Tuning a minibinder against a helix-turn-helix protein

The target is a helix-turn-helix domain-containing protein from Eubacteriales, or possibly one domain of it: MSINERFFKTLEEKGIKASEIAKALNVNNSIISAWKTRGTNPPIEYTVQICKLLGISIEYYITGKDSNELSDEEQELLNFYRQLPEKEQLRELGRLEARAEMFKGKLSESKIG

The starting binder is a three-helix design of 79 residues: SSEKELEGEAEFEEDLEALVRISASYPLSKRELFLLLRAVIEDIRKKYELAEPYLGFSDEEIDEIVDGIIKAGRELRAQ

Modelled complex:
């Protein structure tokens, strides 16, 4: 889904009229209509205002995903981590860091030969 | 063609200036600016059908451009 498609889909889903966008951006309604008919993204300079008007993050607007979207396994890892006492969280983070450093060269070595 | 490449680069410069103005006006994170800049590059490359190497920045190069945008935005805001 393109930024253009997400923009207009979000307007429809949230019941926001194109005229409200045009007024907030201080542009003619015809400008909004042109984006839709031509399939062009809104100019980059309007991005922050548009995201505020739509009530969405910039990352969601650009990518269709949240900035911290995790896989199911990554989310489960985080959930277990959060259940640990603070002292144990720090210990597990240190263990993970050490293991990651151990495998850093091995991943590169296997691809390089 | 060389005409499409020149137009794409000119639009890129315009969009960089817009990103500097946005960075001066709003508290954007480095990640937000990175995503915006990558979207700008992708749109321009698609619009003008640009082949490698035109605007073919690595992620590291994009990070460096974002750092420049942040610095320029701070300077603009200080005026």
């Amino acid at each position: 889904m393109s930024i253009n498609e997400r923009f207009f889909k979000t307007l429809e889903e949230k019941g926001i009229k194109a005229s409200e966008i045009a007024k907030a951006l201080n542009v003619n309604n015809s400008i909004i209509s042109a984006w839709k008919t031509r399939g062009t993204n809104p100019p980059i300079e309007y991005t922050v205002q548009i995201c505020k008007l739509l009530g969405i993050s910039i990352e969601y607007y650009i990518t269709g995903k949240d900035s911290n979207e995790l896989s199911d396994e990554e989310q489960e890892l985080l959930n277990f981590y959060r259940q640990l006492p603070e002292k144990e969280q720090l210990r597990e983070l240190g263990r993970l860091e050490a293991r990651a450093e151990m495998f850093k060269g091995k991943l590169s070595e296997s691809k390089i030969g | 063609s060389s005409e499409k490449e020149l137009e794409g680069e000119a639009e890129f410069e315009e969009d960089l200036e817009a990103l500097v103005r946005i960075s001066a006006s709003y508290p954007l994170s480095k990640r937000e600016l990175f995503l915006l800049l990558r979207a700008v590059i992708e749109d321009i490359r698609k619009k003008y059908e640009l082949a490698e190497p035109y605007l073919g920045f690595s992620d590291e190069e994009i990070d460096e451009i974002v750092d420049g945008i942040i610095k320029a935005g701070r300077e603009l805001r200080a005026q």

The site is a mostly helical patch where the target's hydrophobic I44, V48, I58 and I62 lie among polar residues. The binder's second helix covers it, with L36 against target I44, T47, I58 and I62, flanked by binder E32, L35, A39 and V40. Binder R31 forms a salt bridge with target E59, and binder D43 hydrogen-bonds to target N41. The first helix and following loop reach target I44, E45, V48 and K52.

All structures and binding outcomes here are computed, not measured. Each mutant adds swaps to the working design, meaning the best binder so far.

What do A18Q in the first helix and R31M in the second do? The ranking hardly moves. Glutamine reaches target I44 as well as E45, while methionine gives up the salt bridge and binder Y26 leaves target K52. Gains and losses may cancel, or each may matter little.

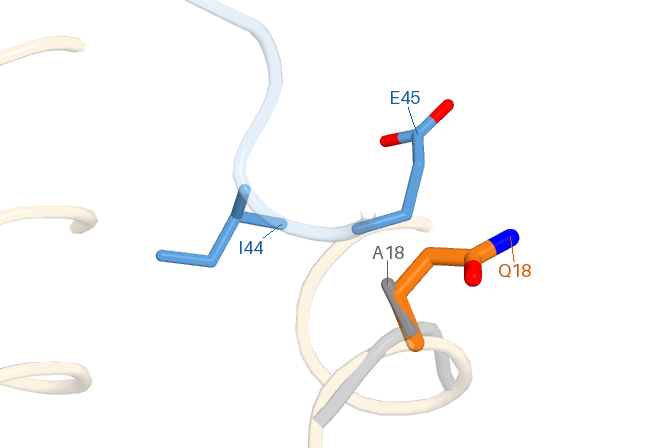
A18Q beside target I44 and E45, with the old side chain gray, the new one orange and target residues blue. In every panel, a dashed line is a polar contact in that particular model; the discussion ignores those that don't recur across predictions.

How about A18H, R21N and I22R, all in the first helix? This mutant ranks far worse. Histidine keeps alanine's contact with target E45, asparagine loses a marginal one, and position 22 moves from target E45 to V48. The binder shifts, perhaps to accommodate the larger histidine and arginine.

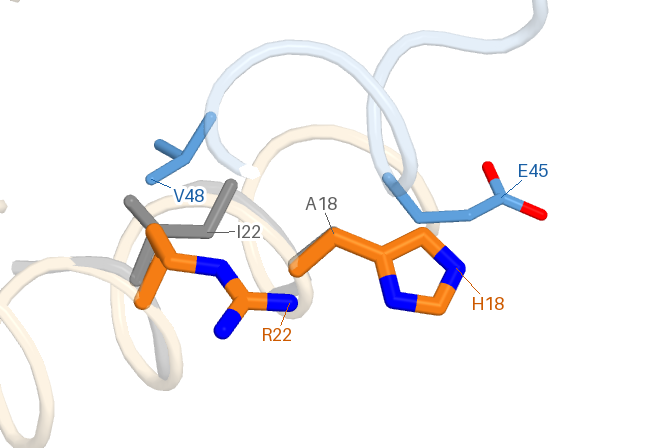
An overlay of I22R and A18H with target E45 and V48.

What happens with three aromatics, L19F, L28F and E32Y? The calculation strongly disfavors them. The original residues, in the first helix, loop and second helix, lie by target I44, V48 and I58 respectively. The mutant cannot be placed reliably, so crowding is only a plausible guess.

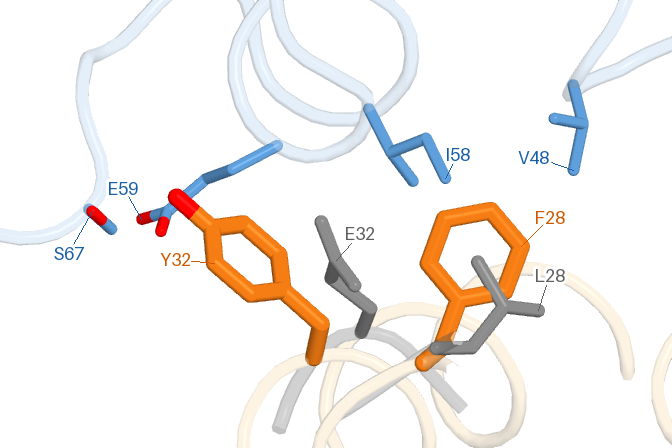
An overlay of L28F and E32Y near target V48, I58 and E59.

Do A18V in the first helix and I62L in the third make a difference? Yes, the mutant is predicted to bind more tightly, and it becomes the working design. Valine touches target I44 as well as E45, and a compact hydrophobic group should suit an isoleucine neighbor. Binder position 62 stays off the interface, so valine is the likelier cause, though neither swap is tested alone. Binder D15, I22 and Y26 lose their respective contacts with target I44, E45 and K52.

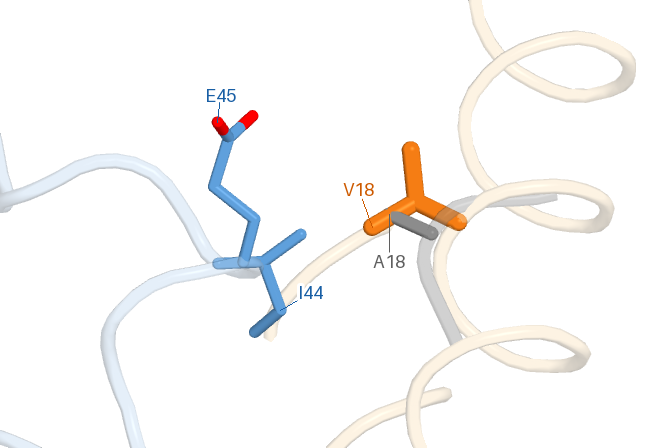
A18V next to target I44 and E45.

What about the binder's own I44V and E60K, in the second and third helices? The predicted effect is neutral, and neither is kept. Neither position holds a contact with the target before or after.

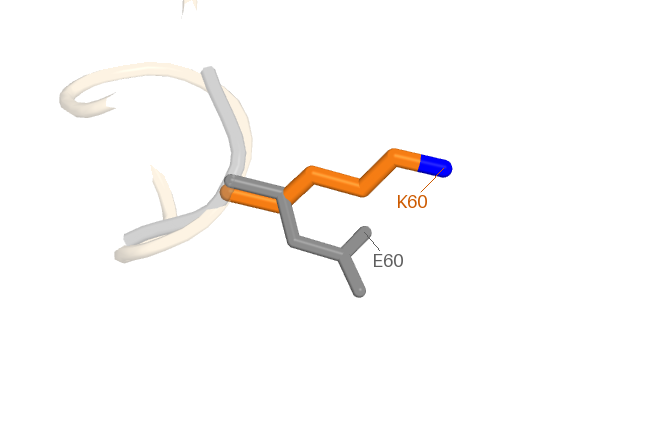
E60K, with no target residue close enough to draw.

How do E17G and S25E in the first helix fare with D63N in the third? They rank about level with the working design, which stays. Old and new side chains alike lack a lasting target contact.

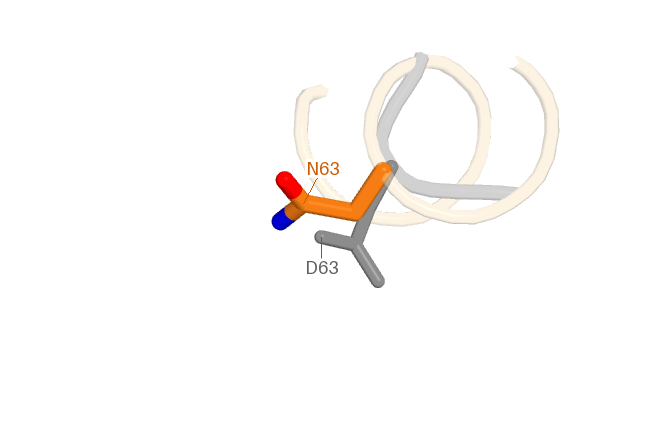
A close-up of D63N on the binder.

What comes of Y26T in the loop, with L35T and D43E in the second helix? The predicted effect is strongly negative. Position 26 still meets target V48, and position 43 still hydrogen-bonds to target N41, while position 35 trades target E59 for I62. The small, polar threonines may cover the site less well, but the longer acid could also contribute.

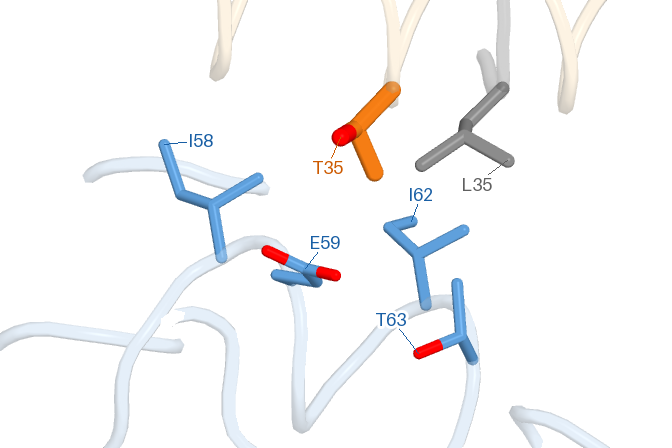
L35T among target I58, E59, I62 and T63.

And E32W, L36W and D43Q, all along the second helix? Predicted binding is much weaker. No trustworthy arrangement emerges to replace the old contacts with the hydrophobic patch and target N41. Binder L36 is already closely surrounded, so tryptophan may be too large there.

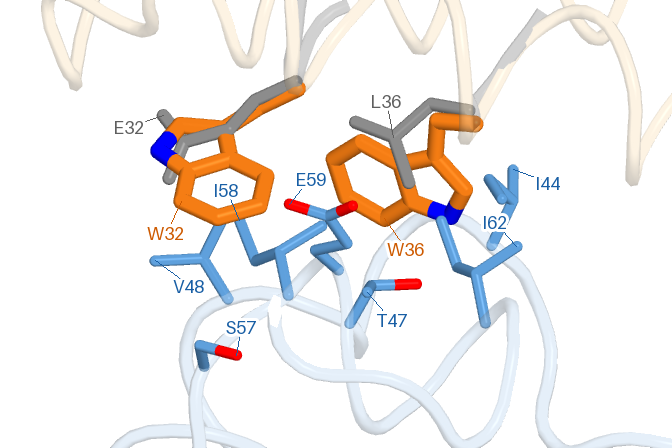
An overlay of L36W and E32W around target I44, T47, I58 and I62.

Does anything change with Y54F in the second loop and R77A in the third helix? The calculation is largely indifferent, and both are set aside. The lost hydroxyl and charge belong to residues that do not engage the target.

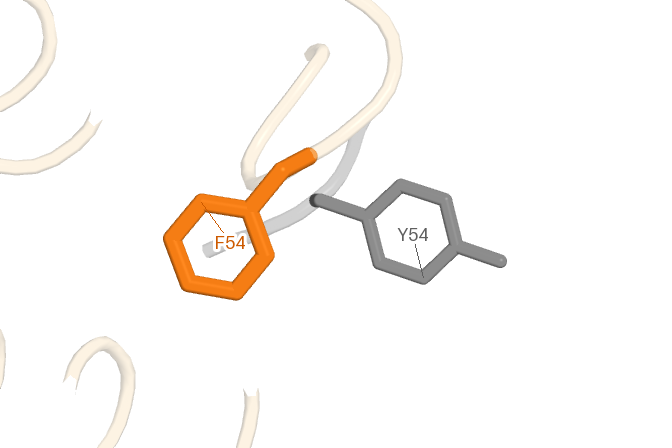
A close-up of Y54F on the binder.

Where do E32K and L36F in the second helix land? They rank far below the working design. Phenylalanine touches the same target residues as leucine, but the binder sits differently, and position 32 leaves target I58 to graze I44. Either the ring's bulk or the reversed charge could be responsible. Keeping the same neighbors does not guarantee the same fit.

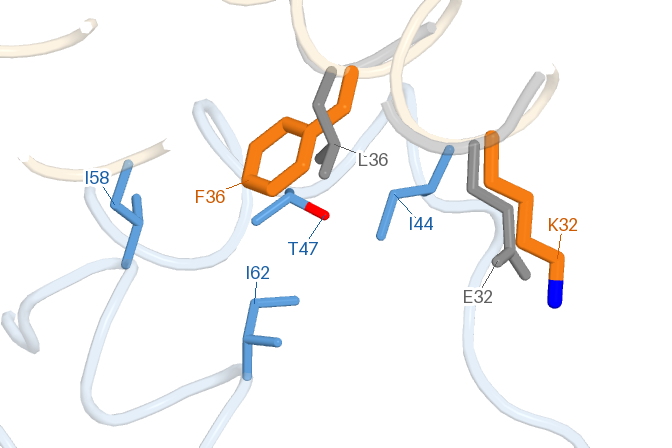
An overlay of L36F and E32K with target I44, T47, I58 and I62.

What about one swap per helix, D15Q, L33M and G68R? The calculation favors this mutant, making it the new working design. Glutamine brushes target I44, where aspartate had lost contact, while positions 33 and 68 remain off the interface. Binder L36 slips away from target I58. These contacts do not explain the gain, although removing a negative charge near target E45 might help.

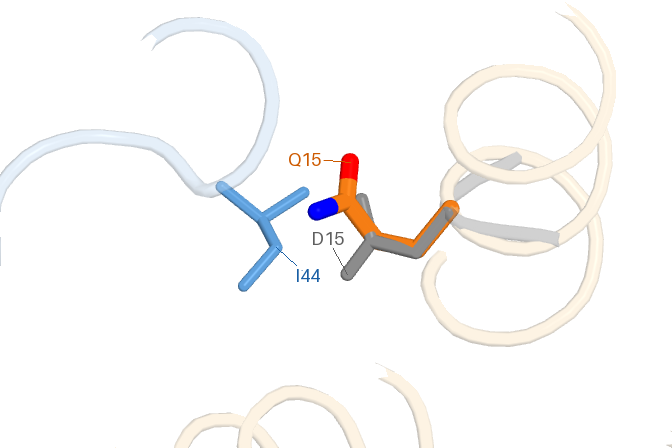
An overlay of D15Q beside target I44.

How does the second helix take R31T and A39G? The mutant is predicted to bind far more weakly. The salt bridge to target E59 disappears, and binder positions 39 and 35 both lose target I62. Since the earlier mutant containing R31M lost that bridge at little overall cost, suspicion falls on glycine, which removes a packing methyl group and tends to loosen helices. Threonine, also a poor helix former, may add to the damage.

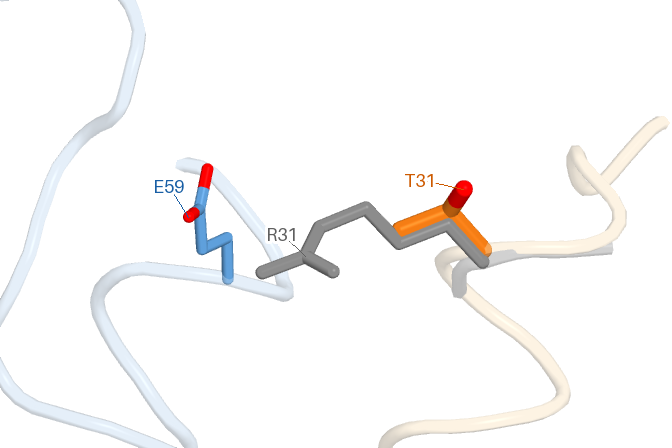
R31T opposite target E59.

What if R31M is paired with S25N in the first helix? The ranking is essentially unchanged, so the working design stands. Position 25 stays clear of the target, and methionine only skims target E59. Again, the salt bridge looks dispensable.

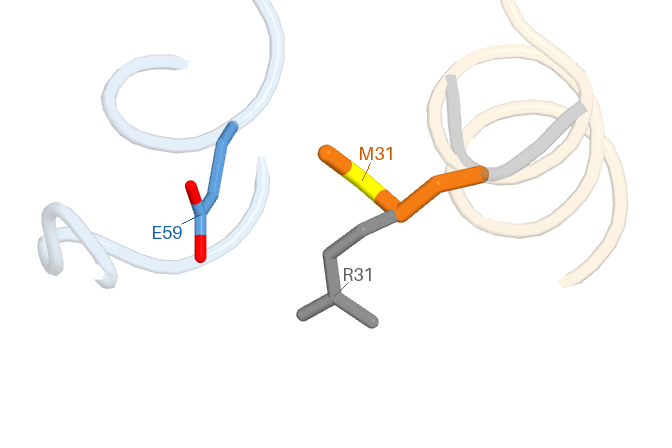
R31M opposite target E59.

What follows from E11D in the first helix, M33L in the second and Y54F in the loop after it? The prediction stays about the same, and none is adopted. None touches the target steadily, though binder L36 regains target I58. Restoring leucine at 33 without apparent cost suggests that methionine is not essential to the earlier gain.

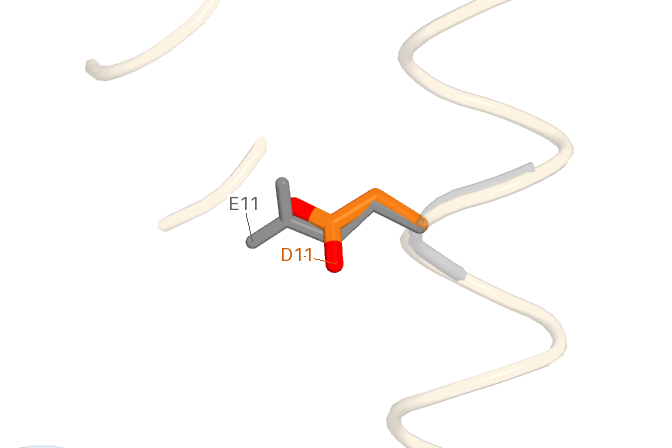
An overlay of E11D on the binder.

How do Q15W in the first helix and D43E in the second compare? They are heavily disfavored by the calculation. Tryptophan lies against target I44 and E45, where glutamine only brushed I44, but binder V18 loses both partners and binder L28 loses target I58. Glutamate abandons the hydrogen bond with target N41 for a contact with I44. The ring may displace valine, and the longer acid may fit less well.

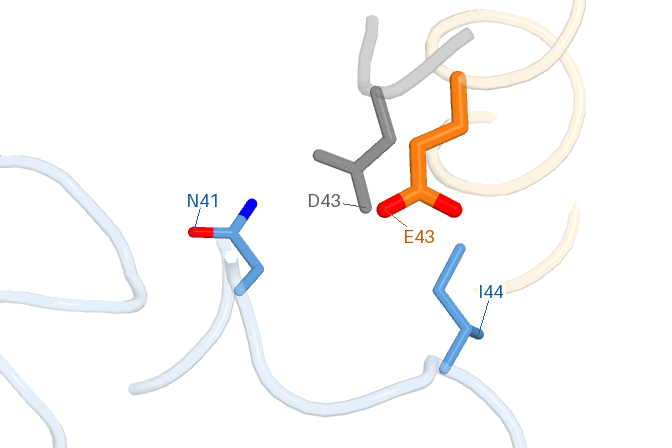
D43E near target N41 and I44.

What do Q15L in the first helix and L35Q and L36I in the second produce? A much worse ranking. The binder settles differently: position 15 loses its light touch, position 35 moves from target E59 and I62 to I44 and E45, and position 36 keeps target I44 but loses T47. Making one leucine polar and changing its neighbor's branching probably disrupts the central packing.

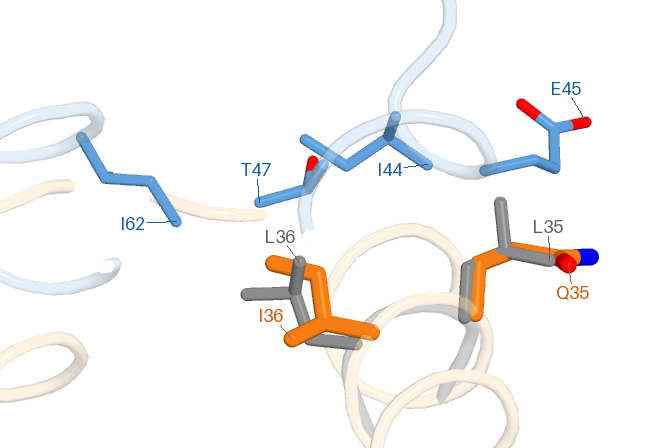
An overlay of L36I and L35Q with target I44, E45, T47 and I62.

The best design overall carries D15Q, A18V, L33M, I62L and G68R, ranks far better than the start and has a confidently predicted interface: SSEKELEGEAEFEEQLEVLVRISASYPLSKREMFLLLRAVIEDIRKKYELAEPYLGFSDEELDEIVDRIIKAGRELRAQ

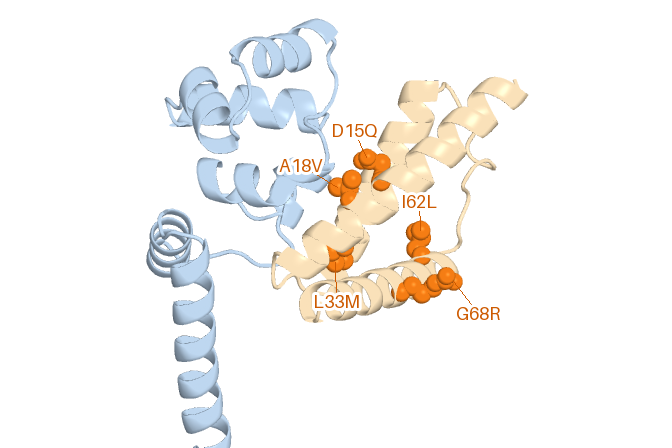
The final complex, with the target pale blue, the binder pale orange and side chains that differ from the start as orange spheres.

For this target, the predictions favor modestly sized hydrophobic side chains over the central patch. Binder L35 and A39 cover target I62, L36 meets target I44 and T47, and binder V18, L19 and V40 also gather around target I44. In the loop, binder Y26 and L28 cover target V48. At the edges, the favored designs keep glutamate at 32 against target I58 and the short aspartate at 43 hydrogen-bonded to target N41, while position 31 appears to accept arginine or methionine.

The calculations argue against new aromatics in the interface, polar replacements for binder L35, reshaping L36, lengthening D43 and glycine at 39. These warnings all come from combined swaps, so they mark risks whose individual costs are unknown.